# A nanobody against the bmoB reductase subunit

The nanobody covers a mixed surface on bmoB, the glycine betaine monooxygenase reductase subunit of Chromohalobacter israelensis. Proline-bearing loops, short stretches of strand and the start of a helix provide places to pack, with charged side chains scattered between them.

Target sequence: MTQNFFNPVTTQTWTNGRHNVRCVKVIQETWDVRTFCFMADQPVLFFFKPGQFVTLELEIDGEAVMRSYTISSSPSVPYSFSITVKRLPDGRVSNWLHENLQVGSELVVHGPVGDFNVIDYPADKVLMLSGGVGVTPLMSMTRWFFDTNANVDLQFVHSARTPRDIIFHRELEHIFSRIPDFRLHIVCERGDESGEPWAGFRGYLAQAMLELMVPDYLEREIFCCGPTPYMKAVKQVLKSNGFDMSHYHEESFGATPADVRADVEELAEQAEAEMEAVDTADMLQVEFSNSGKSIRIMPEETVHAAAAKLGLHIPKACGMGICGTCKVKKLAGEVTMEHNGGITEEDEADGYILSCCSTPKSHVAIEF

Starting nanobody: EVQLVESGGRLVRTGGSLRLSCAASGREFDAQAMSWFRQAPGKEREVVADISFVSMYVWHADFVKGRFTISRDNAKNTVYLQMNSLKPEDTAVYYCAEEDSEHFGEYDHWGQGTQVTVSS

Predicted structure:
Amino acid sequence: MTQNFFNPVTTQTWTNGRHNVRCVKVIQETWDVRTFCFMADQPVLFFFKPGQFVTLELEIDGEAVMRSYTISSSPSVPYSFSITVKRLPDGRVSNWLHENLQVGSELVVHGPVGDFNVIDYPADKVLMLSGGVGVTPLMSMTRWFFDTNANVDLQFVHSARTPRDIIFHRELEHIFSRIPDFRLHIVCERGDESGEPWAGFRGYLAQAMLELMVPDYLEREIFCCGPTPYMKAVKQVLKSNGFDMSHYHEESFGATPADVRADVEELAEQAEAEMEAVDTADMLQVEFSNSGKSIRIMPEETVHAAAAKLGLHIPKACGMGICGTCKVKKLAGEVTMEHNGGITEEDEADGYILSCCSTPKSHVAIEF
Amino acid sequence: EVQLVESGGRLVRTGGSLRLSCAASGREFDAQAMSWFRQAPGKEREVVADISFVSMYVWHADFVKGRFTISRDNAKNTVYLQMNSLKPEDTAVYYCAEEDSEHFGEYDHWGQGTQVTVSS
């Protein structure tokens, strides 16, 4: 194809669903952070609400793996979309992406989804609070406000370990230097030991420092994303000062691996006890063909819960049928699926279900 | 490859004190947060305290506030949990865990656990 131009009158916008995309650009943001840019093979406009995420569908070492990432690009430039990935020292997905995802690579993504966004919570005065890689959804929001000439008073406070760890540093400085109502504050725990001096705030974001930087912070709509103790500390400051928490928004990706592991162990114990005590006449069998395990469950229990009772770890992020992370292939039987847009009609036609919100109507077999 | 090793769990009397340690080996800490969890027999695992390596925030659950203190020693790659005024209901296996740096609220590395038993 020698030319492939978008026709803004006729090019279709993507919708929540399963998409085949191709990596078209890789950008090294910091020493351990990269941005991956994606396009579809046919022209598509990637509109979304700034702050939303996608879920990658990957195959790593022969296993299906699902991993959610915020969309760090802005929908104001809808010809592609980007995710920004920090390489984690022992991270399976993040290292795989850094090592294997290159220009020309194809993958499947699910989305866009997410309630953490600026479209649903409009305000004249906004405060963004980010820690570390938590900057990524807020960067999407910032790019959107900048590109659309939004009439908003924006304060952005970003916390990083060192100056070299500041993701998007030069672009943030550029954006915030161009608009009088936009203010950027960066706090680093330590100076840059690699030789670049840091003259900004040092230490950690405490209430006194926040009051100095953003004296009117209690009057603002607040969007927060960062490590769990960072977000908990922010909430404690806000609640202690009588902030109306309906104006506070934070990013959450759902259950941790530890929570999933504990849930699985507890459910397995319950299943053994229930099998001994319960008449199975009303129960329906769920078979997991790849593992060779099966269990009888009540019709009100989900396929995901059934897997958990058998010690099987189906990925789960939202748990509400929104993100598509719990998608599995049904080989036989019927389910009732109560989803909130986390699965497409095409996927359903191909036999896929969302295990976290699917309950059996018959005996079922799952490819897992 | 990081390994997390908890130590310091033992039997103590009600009102006693104990310090748990969680040492990382195989690499320096690069996580943005570490947490202590506990799991009593027949109960769900629950978070006890968190510490952020970004901005040095600490958090303690209400049921331990004023009695437990999380801290860290970066030079030793070690996180501590100082436990004072111990009660029988503090009896549990205590785990340290490293939070996923991109998916906050998810934990990708866990220790084996250390048993704390508080006698009447």

None of these binders has been made or assayed, so all structures and binding effects are predictions. Numbering is sequential along each chain and follows no antibody scheme.

Initially, the binder's CDR1 lies against target P89 and D90, while CDR2 reaches target Y204 and the helix around P229. CDR3 stretches from target R67 to T228. Each mutant is built on the incumbent, the best design so far, and compared with it.

## The helix and the CDR1 edge

W59V+E99F is predicted to bind more weakly than the start, which stays the incumbent. Binder W59 originally rests on target K232, and binder E99 hydrogen-bonds to both the side chain and backbone of target T228. Phenylalanine cannot make those bonds, but the mutant has no reliable pose, and either mutation could be responsible.

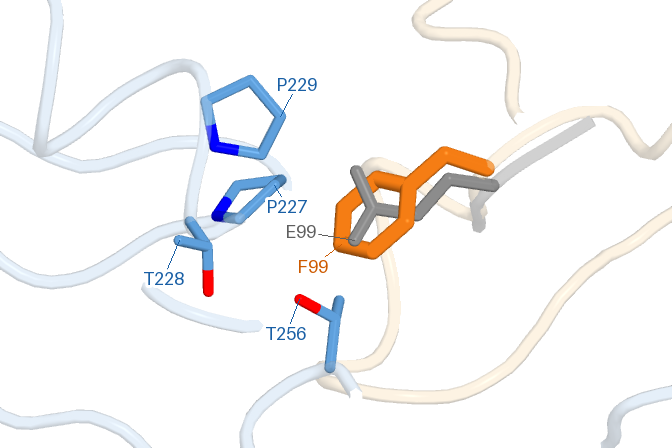
Binder E99F beside target P227, T228 and P229, with the old side chain gray, the new one orange and target residues blue. Here and below, any dashes link polar atoms that lie close in one sampled model; the text follows the consensus of the predictions, so the two can differ.

With A31Y+Q32Y, computed binding goes up, and this mutant becomes the incumbent. Binder A31 had no steady partner, whereas Y31 lies against target W31, K86 and P89 and hydrogen-bonds to target D32. Binder position 32 leaves target P227 for P89 and D90, bonding to the latter's backbone. The pose shifts, and binder V2 and R27 lose their polar links to target D90. The tyrosines plausibly repay that loss by offering both rings and hydroxyls to a partly polar surface.

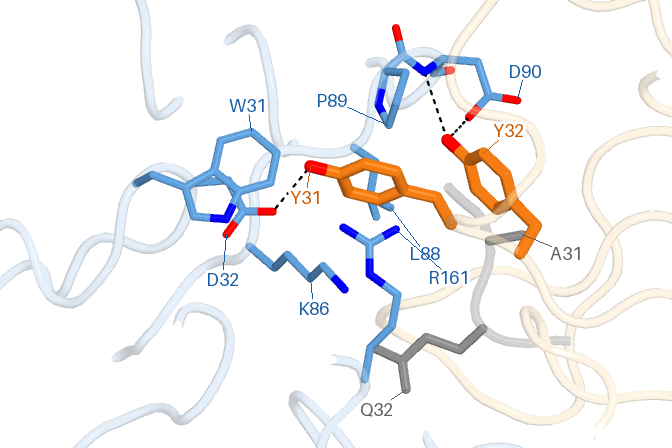
Binder A31Y+Q32Y among target W31, D32, K86, P89 and D90.

Y31A+I51Y sends computed binding sharply down. Alanine gives up the packing and hydrogen bond of binder Y31, while binder I51, which only grazes target P229, becomes a bulkier residue that may fit poorly. No dependable pose emerges to separate these effects.

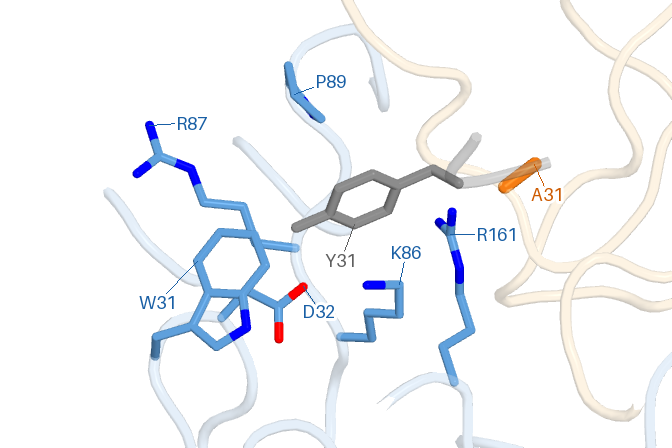
Binder Y31A near target W31, D32, K86 and P89.

## The tip of CDR3

H103S is predicted to bind far more weakly. In the incumbent, binder H103 sits against target R67 and F253 and hydrogen-bonds to R67 and the backbone of S68. The mutant cannot be placed with confidence, but this single change suggests that serine is too small to supply the ring's combination of packing and polar reach.

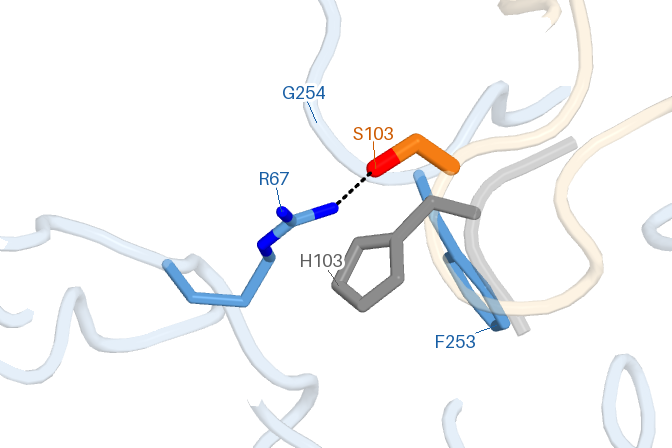
Binder H103S with target R67, F253 and G254.

Computed binding falls steeply for Y31A+F104M. Binder F104 normally nestles against target G134, C225, G226 and P227, where the glycines should let a flat ring approach the backbone. Flexible methionine may fill that space less well, though the new pose is uncertain and losing binder Y31 could account for the drop.

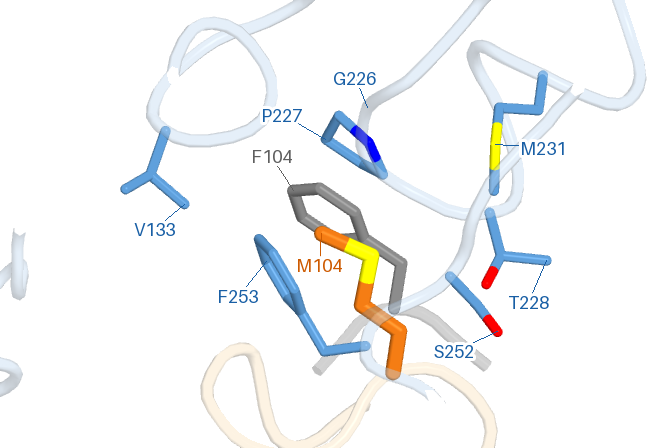
Binder F104M near target V133, G226, P227 and F253.

Y31A+F104W is also predicted to bind much more weakly, again without a trustworthy pose. Tryptophan keeps an aromatic face but may be too large for the patch around target G226. Because both replacements of binder F104 come with Y31A, neither shows how the ring change would fare alone.

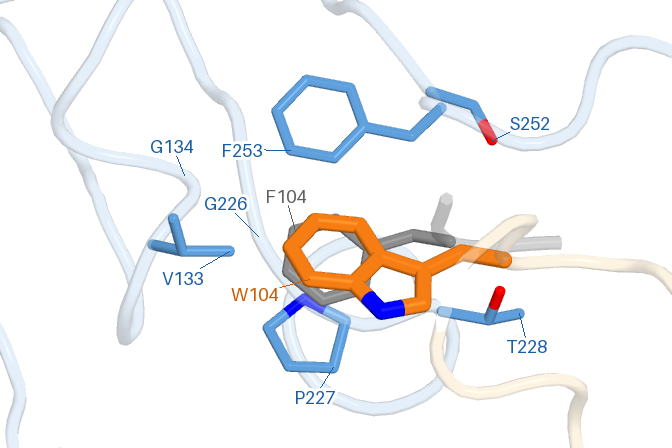
Binder F104W beside target G134, G226, P227 and F253.

## CDR2 and the neighbouring loops

V54D is predicted to bind far more tightly and joins the two tyrosines in the incumbent. Valine touched target E189, whereas aspartate lies against target Y204 and hydrogen-bonds to it. Elsewhere, binder Y31 gains a hydrogen bond to target K86 and binder E102 a salt bridge to target R67, while binder D30 loses its bridge to target R190. The new carboxylate sits close to the like charge of target E189, so the added bonds apparently outweigh some repulsion.

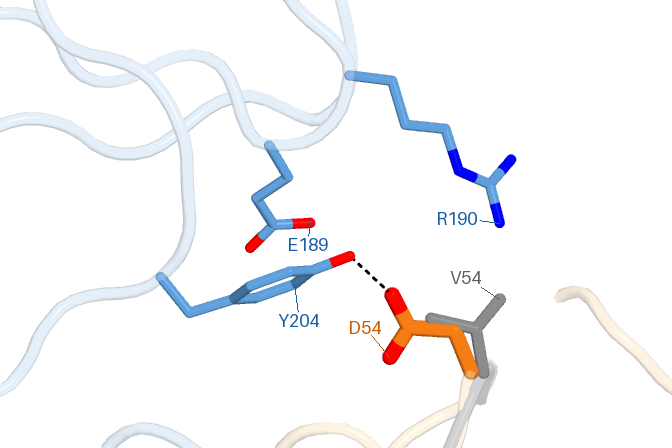
Binder V54D with target E189, R190 and Y204.

For M56A+Y107T, computed binding goes down a long way. Binder M56 had leaned on target Y204, and binder Y107 only brushed target T228. The mutant has no reliable pose, and those modest contacts do not explain so large a loss.

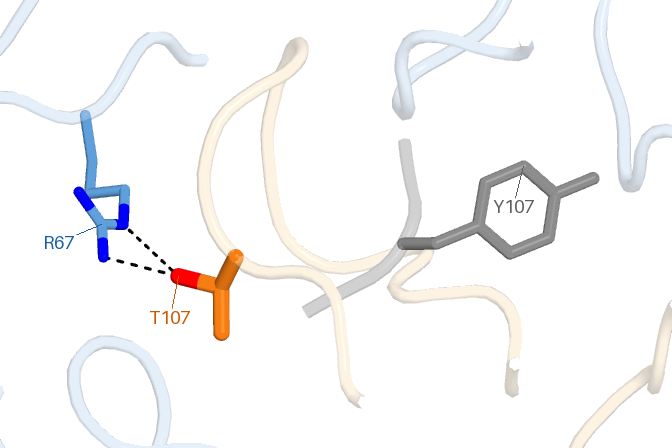
Binder Y107T shown with target R67.

Y31W+M56A is predicted to bind more weakly. The binder's new tryptophan packs against target W31, K86 and P89, but lacks the hydrogen bonds that binder Y31 made to target K86 and, through its backbone, R161. Binder A56 still reaches target Y204, while binder E102 loses its bond to the target K86 backbone. Lost polar contacts are a plausible cost, which new packing of framework F37 on target M320 and I322 does not appear to offset.

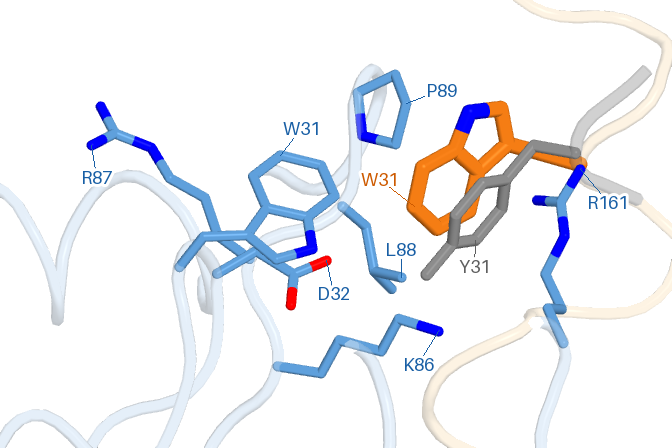
Binder Y31W among target W31, K86, P89 and R161.

I51Y+E102D lowers computed binding greatly, leaving the incumbent in place. Binder E102 had paired with target R67, packed against target Y69 and L88, and hydrogen-bonded to Y69 and the K86 backbone. Aspartate keeps the charge but may be too short to span these partners. That reading is tentative, since the pose is unresolved and I51Y also appeared in an earlier large loss.

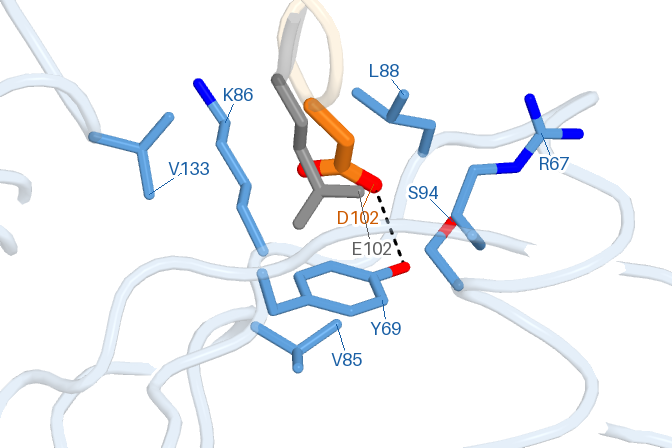
Binder E102D near target R67, Y69, K86 and L88.

## Around target D90, E189 and Y204

Computed binding goes up with M56G+E98R, and both mutations are carried forward. Binder E98 had held a negative charge near target D90. Arginine removes that mismatch, although it hardly touches D90 in this model, and glycine gives up most of the contact with target Y204. The pose shifts, adding a salt bridge from binder D30 to target R161 and a backbone bond from binder F104 to target S252, at the expense of hydrogen bonds from the CDR1 tyrosines. Relief of repulsion and a freer CDR2 backbone could each contribute.

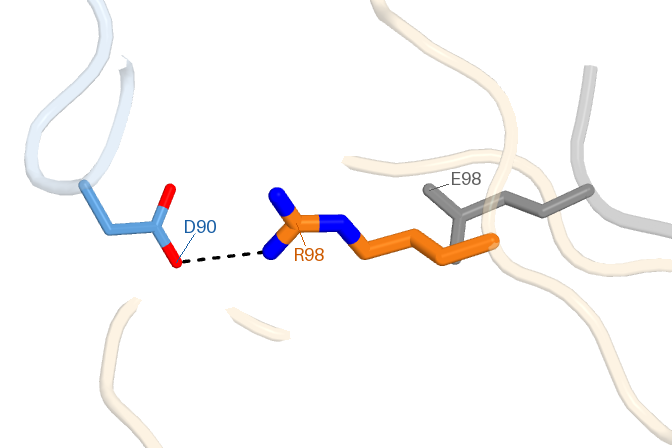
Binder E98R beside target D90.

E28T+F53Y is predicted to bind more tightly and takes over as incumbent. Binder T28 keeps the glutamate's contact with target P89 and adds packing and a hydrogen bond to target D90. Binder Y53 retains the phenylalanine's contact with target R161, extends to R190 and hydrogen-bonds to E189. Target R161 trades its salt bridge with binder D30 for a bond to the binder's Y31 backbone. Each mutation offers a hydroxyl to a carboxylate, so either may be helping.

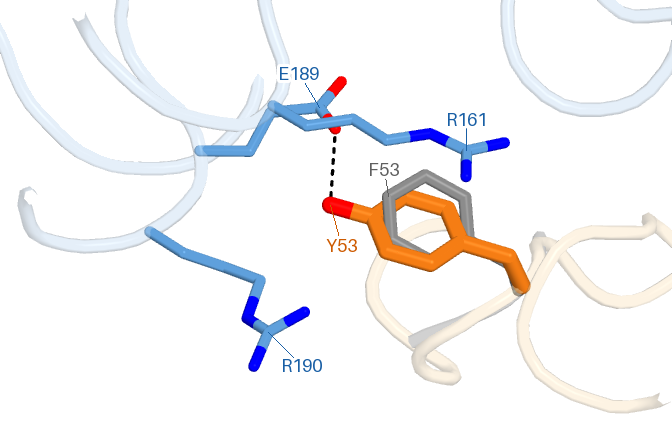
Binder F53Y among target R161, E189 and R190.

## The helix face and adjoining loops

W59Q+R98Y leaves computed binding essentially unchanged, and the incumbent stays. Binder Q59 still lies on target K232 and also touches A233. Binder R98, which in the incumbent now forms a salt bridge with target D90, gives way to a tyrosine with no lasting contact, and the CDR1 contacts rearrange around target P89 and D90. Both positions may be tolerant, or a gain and a loss may cancel.

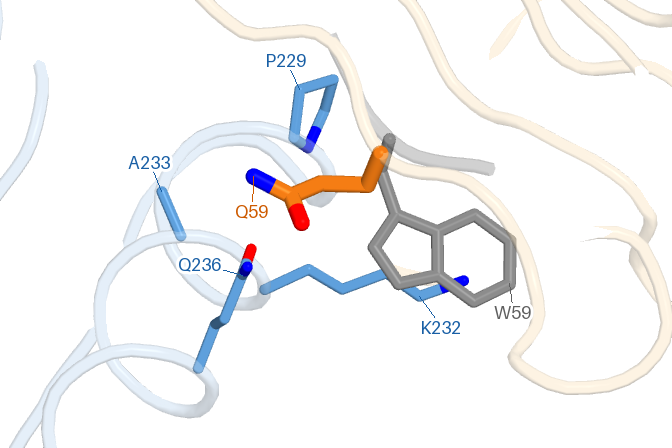
Binder W59Q with target P229, K232, A233 and Q236.

I51F+F104S is predicted to bind far more weakly. Serine removes the ring that covered target C225, G226 and P227, while phenylalanine adds bulk at a binder position that scarcely reaches target P229. Lost CDR3 packing is a reasonable explanation, but there is no convincing pose, and every mutant with an aromatic residue at binder position 51 has fared badly.

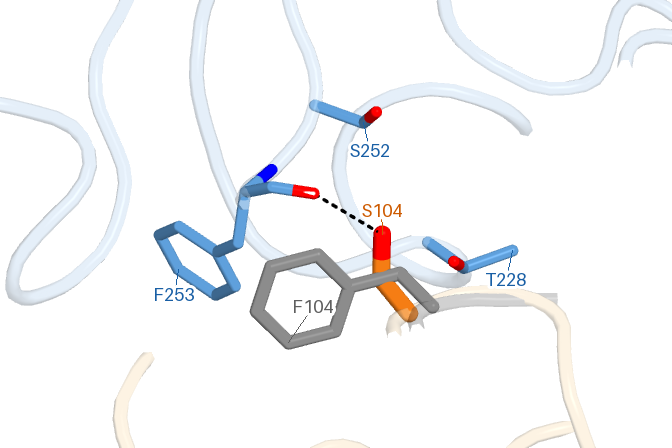
Binder F104S near target T228, S252 and F253.

With Y53A, computed binding dips slightly, and the tyrosine is retained. Alanine barely reaches target R161 and loses the contacts with target R190 and E189, while binder T28 lets go of target D90. Binder D30 regains its salt bridge to target R161, which may explain why removing a whole ring costs so little.

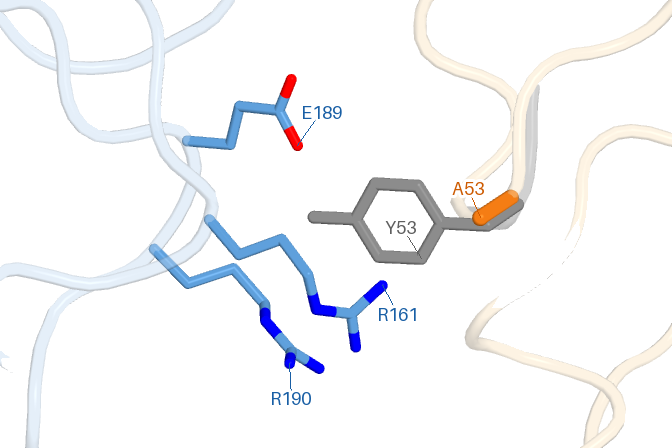
Binder Y53A beside target R161, E189 and R190.

## The whole interface

The best design overall is E28T+A31Y+Q32Y+F53Y+V54D+M56G+E98R, which is predicted to bind far more tightly than the start and has a confidently modelled interface.

Final sequence: EVQLVESGGRLVRTGGSLRLSCAASGRTFDYYAMSWFRQAPGKEREVVADISYDSGYVWHADFVKGRFTISRDNAKNTVYLQMNSLKPEDTAVYYCAREDSEHFGEYDHWGQGTQVTVSS

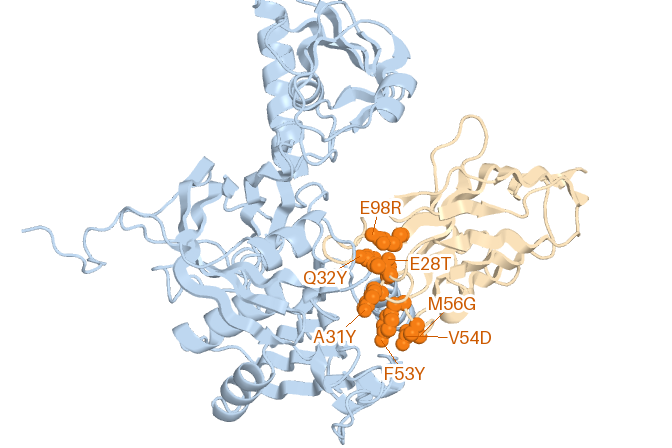
The final complex, with the target pale blue, the binder pale orange and side chains that differ from the start as orange spheres.

The predictions favor keeping the centre of CDR3 intact. The clearest case is binder H103, a polar ring against target R67, S68 and F253. Paired mutations give less direct support to binder E99 at target T228, the long acid E102 at target R67 and Y69, and F104 over target C225 to P227.

In CDR2, they favor aspartate over valine at binder position 54, bonding to target Y204, and mildly prefer tyrosine to alanine at 53. Binder Y57 on target Y204 and the helix, and binder D50 paired with target K232, appear in both the starting and final models but are never varied. Along the target's P89 and D90 loop, the favored binder combination is hydroxyl-bearing T28, Y31 and Y32, with no acid at 98. Binder position 56 can be glycine and 59 can be glutamine, at least alongside their partner mutations.

The predictions argue against shrinking binder H103 to serine. With the caution due to paired changes, they also discourage replacing binder Y31, E99, F104 or Y107, shortening E102, or putting an aromatic ring at position 51.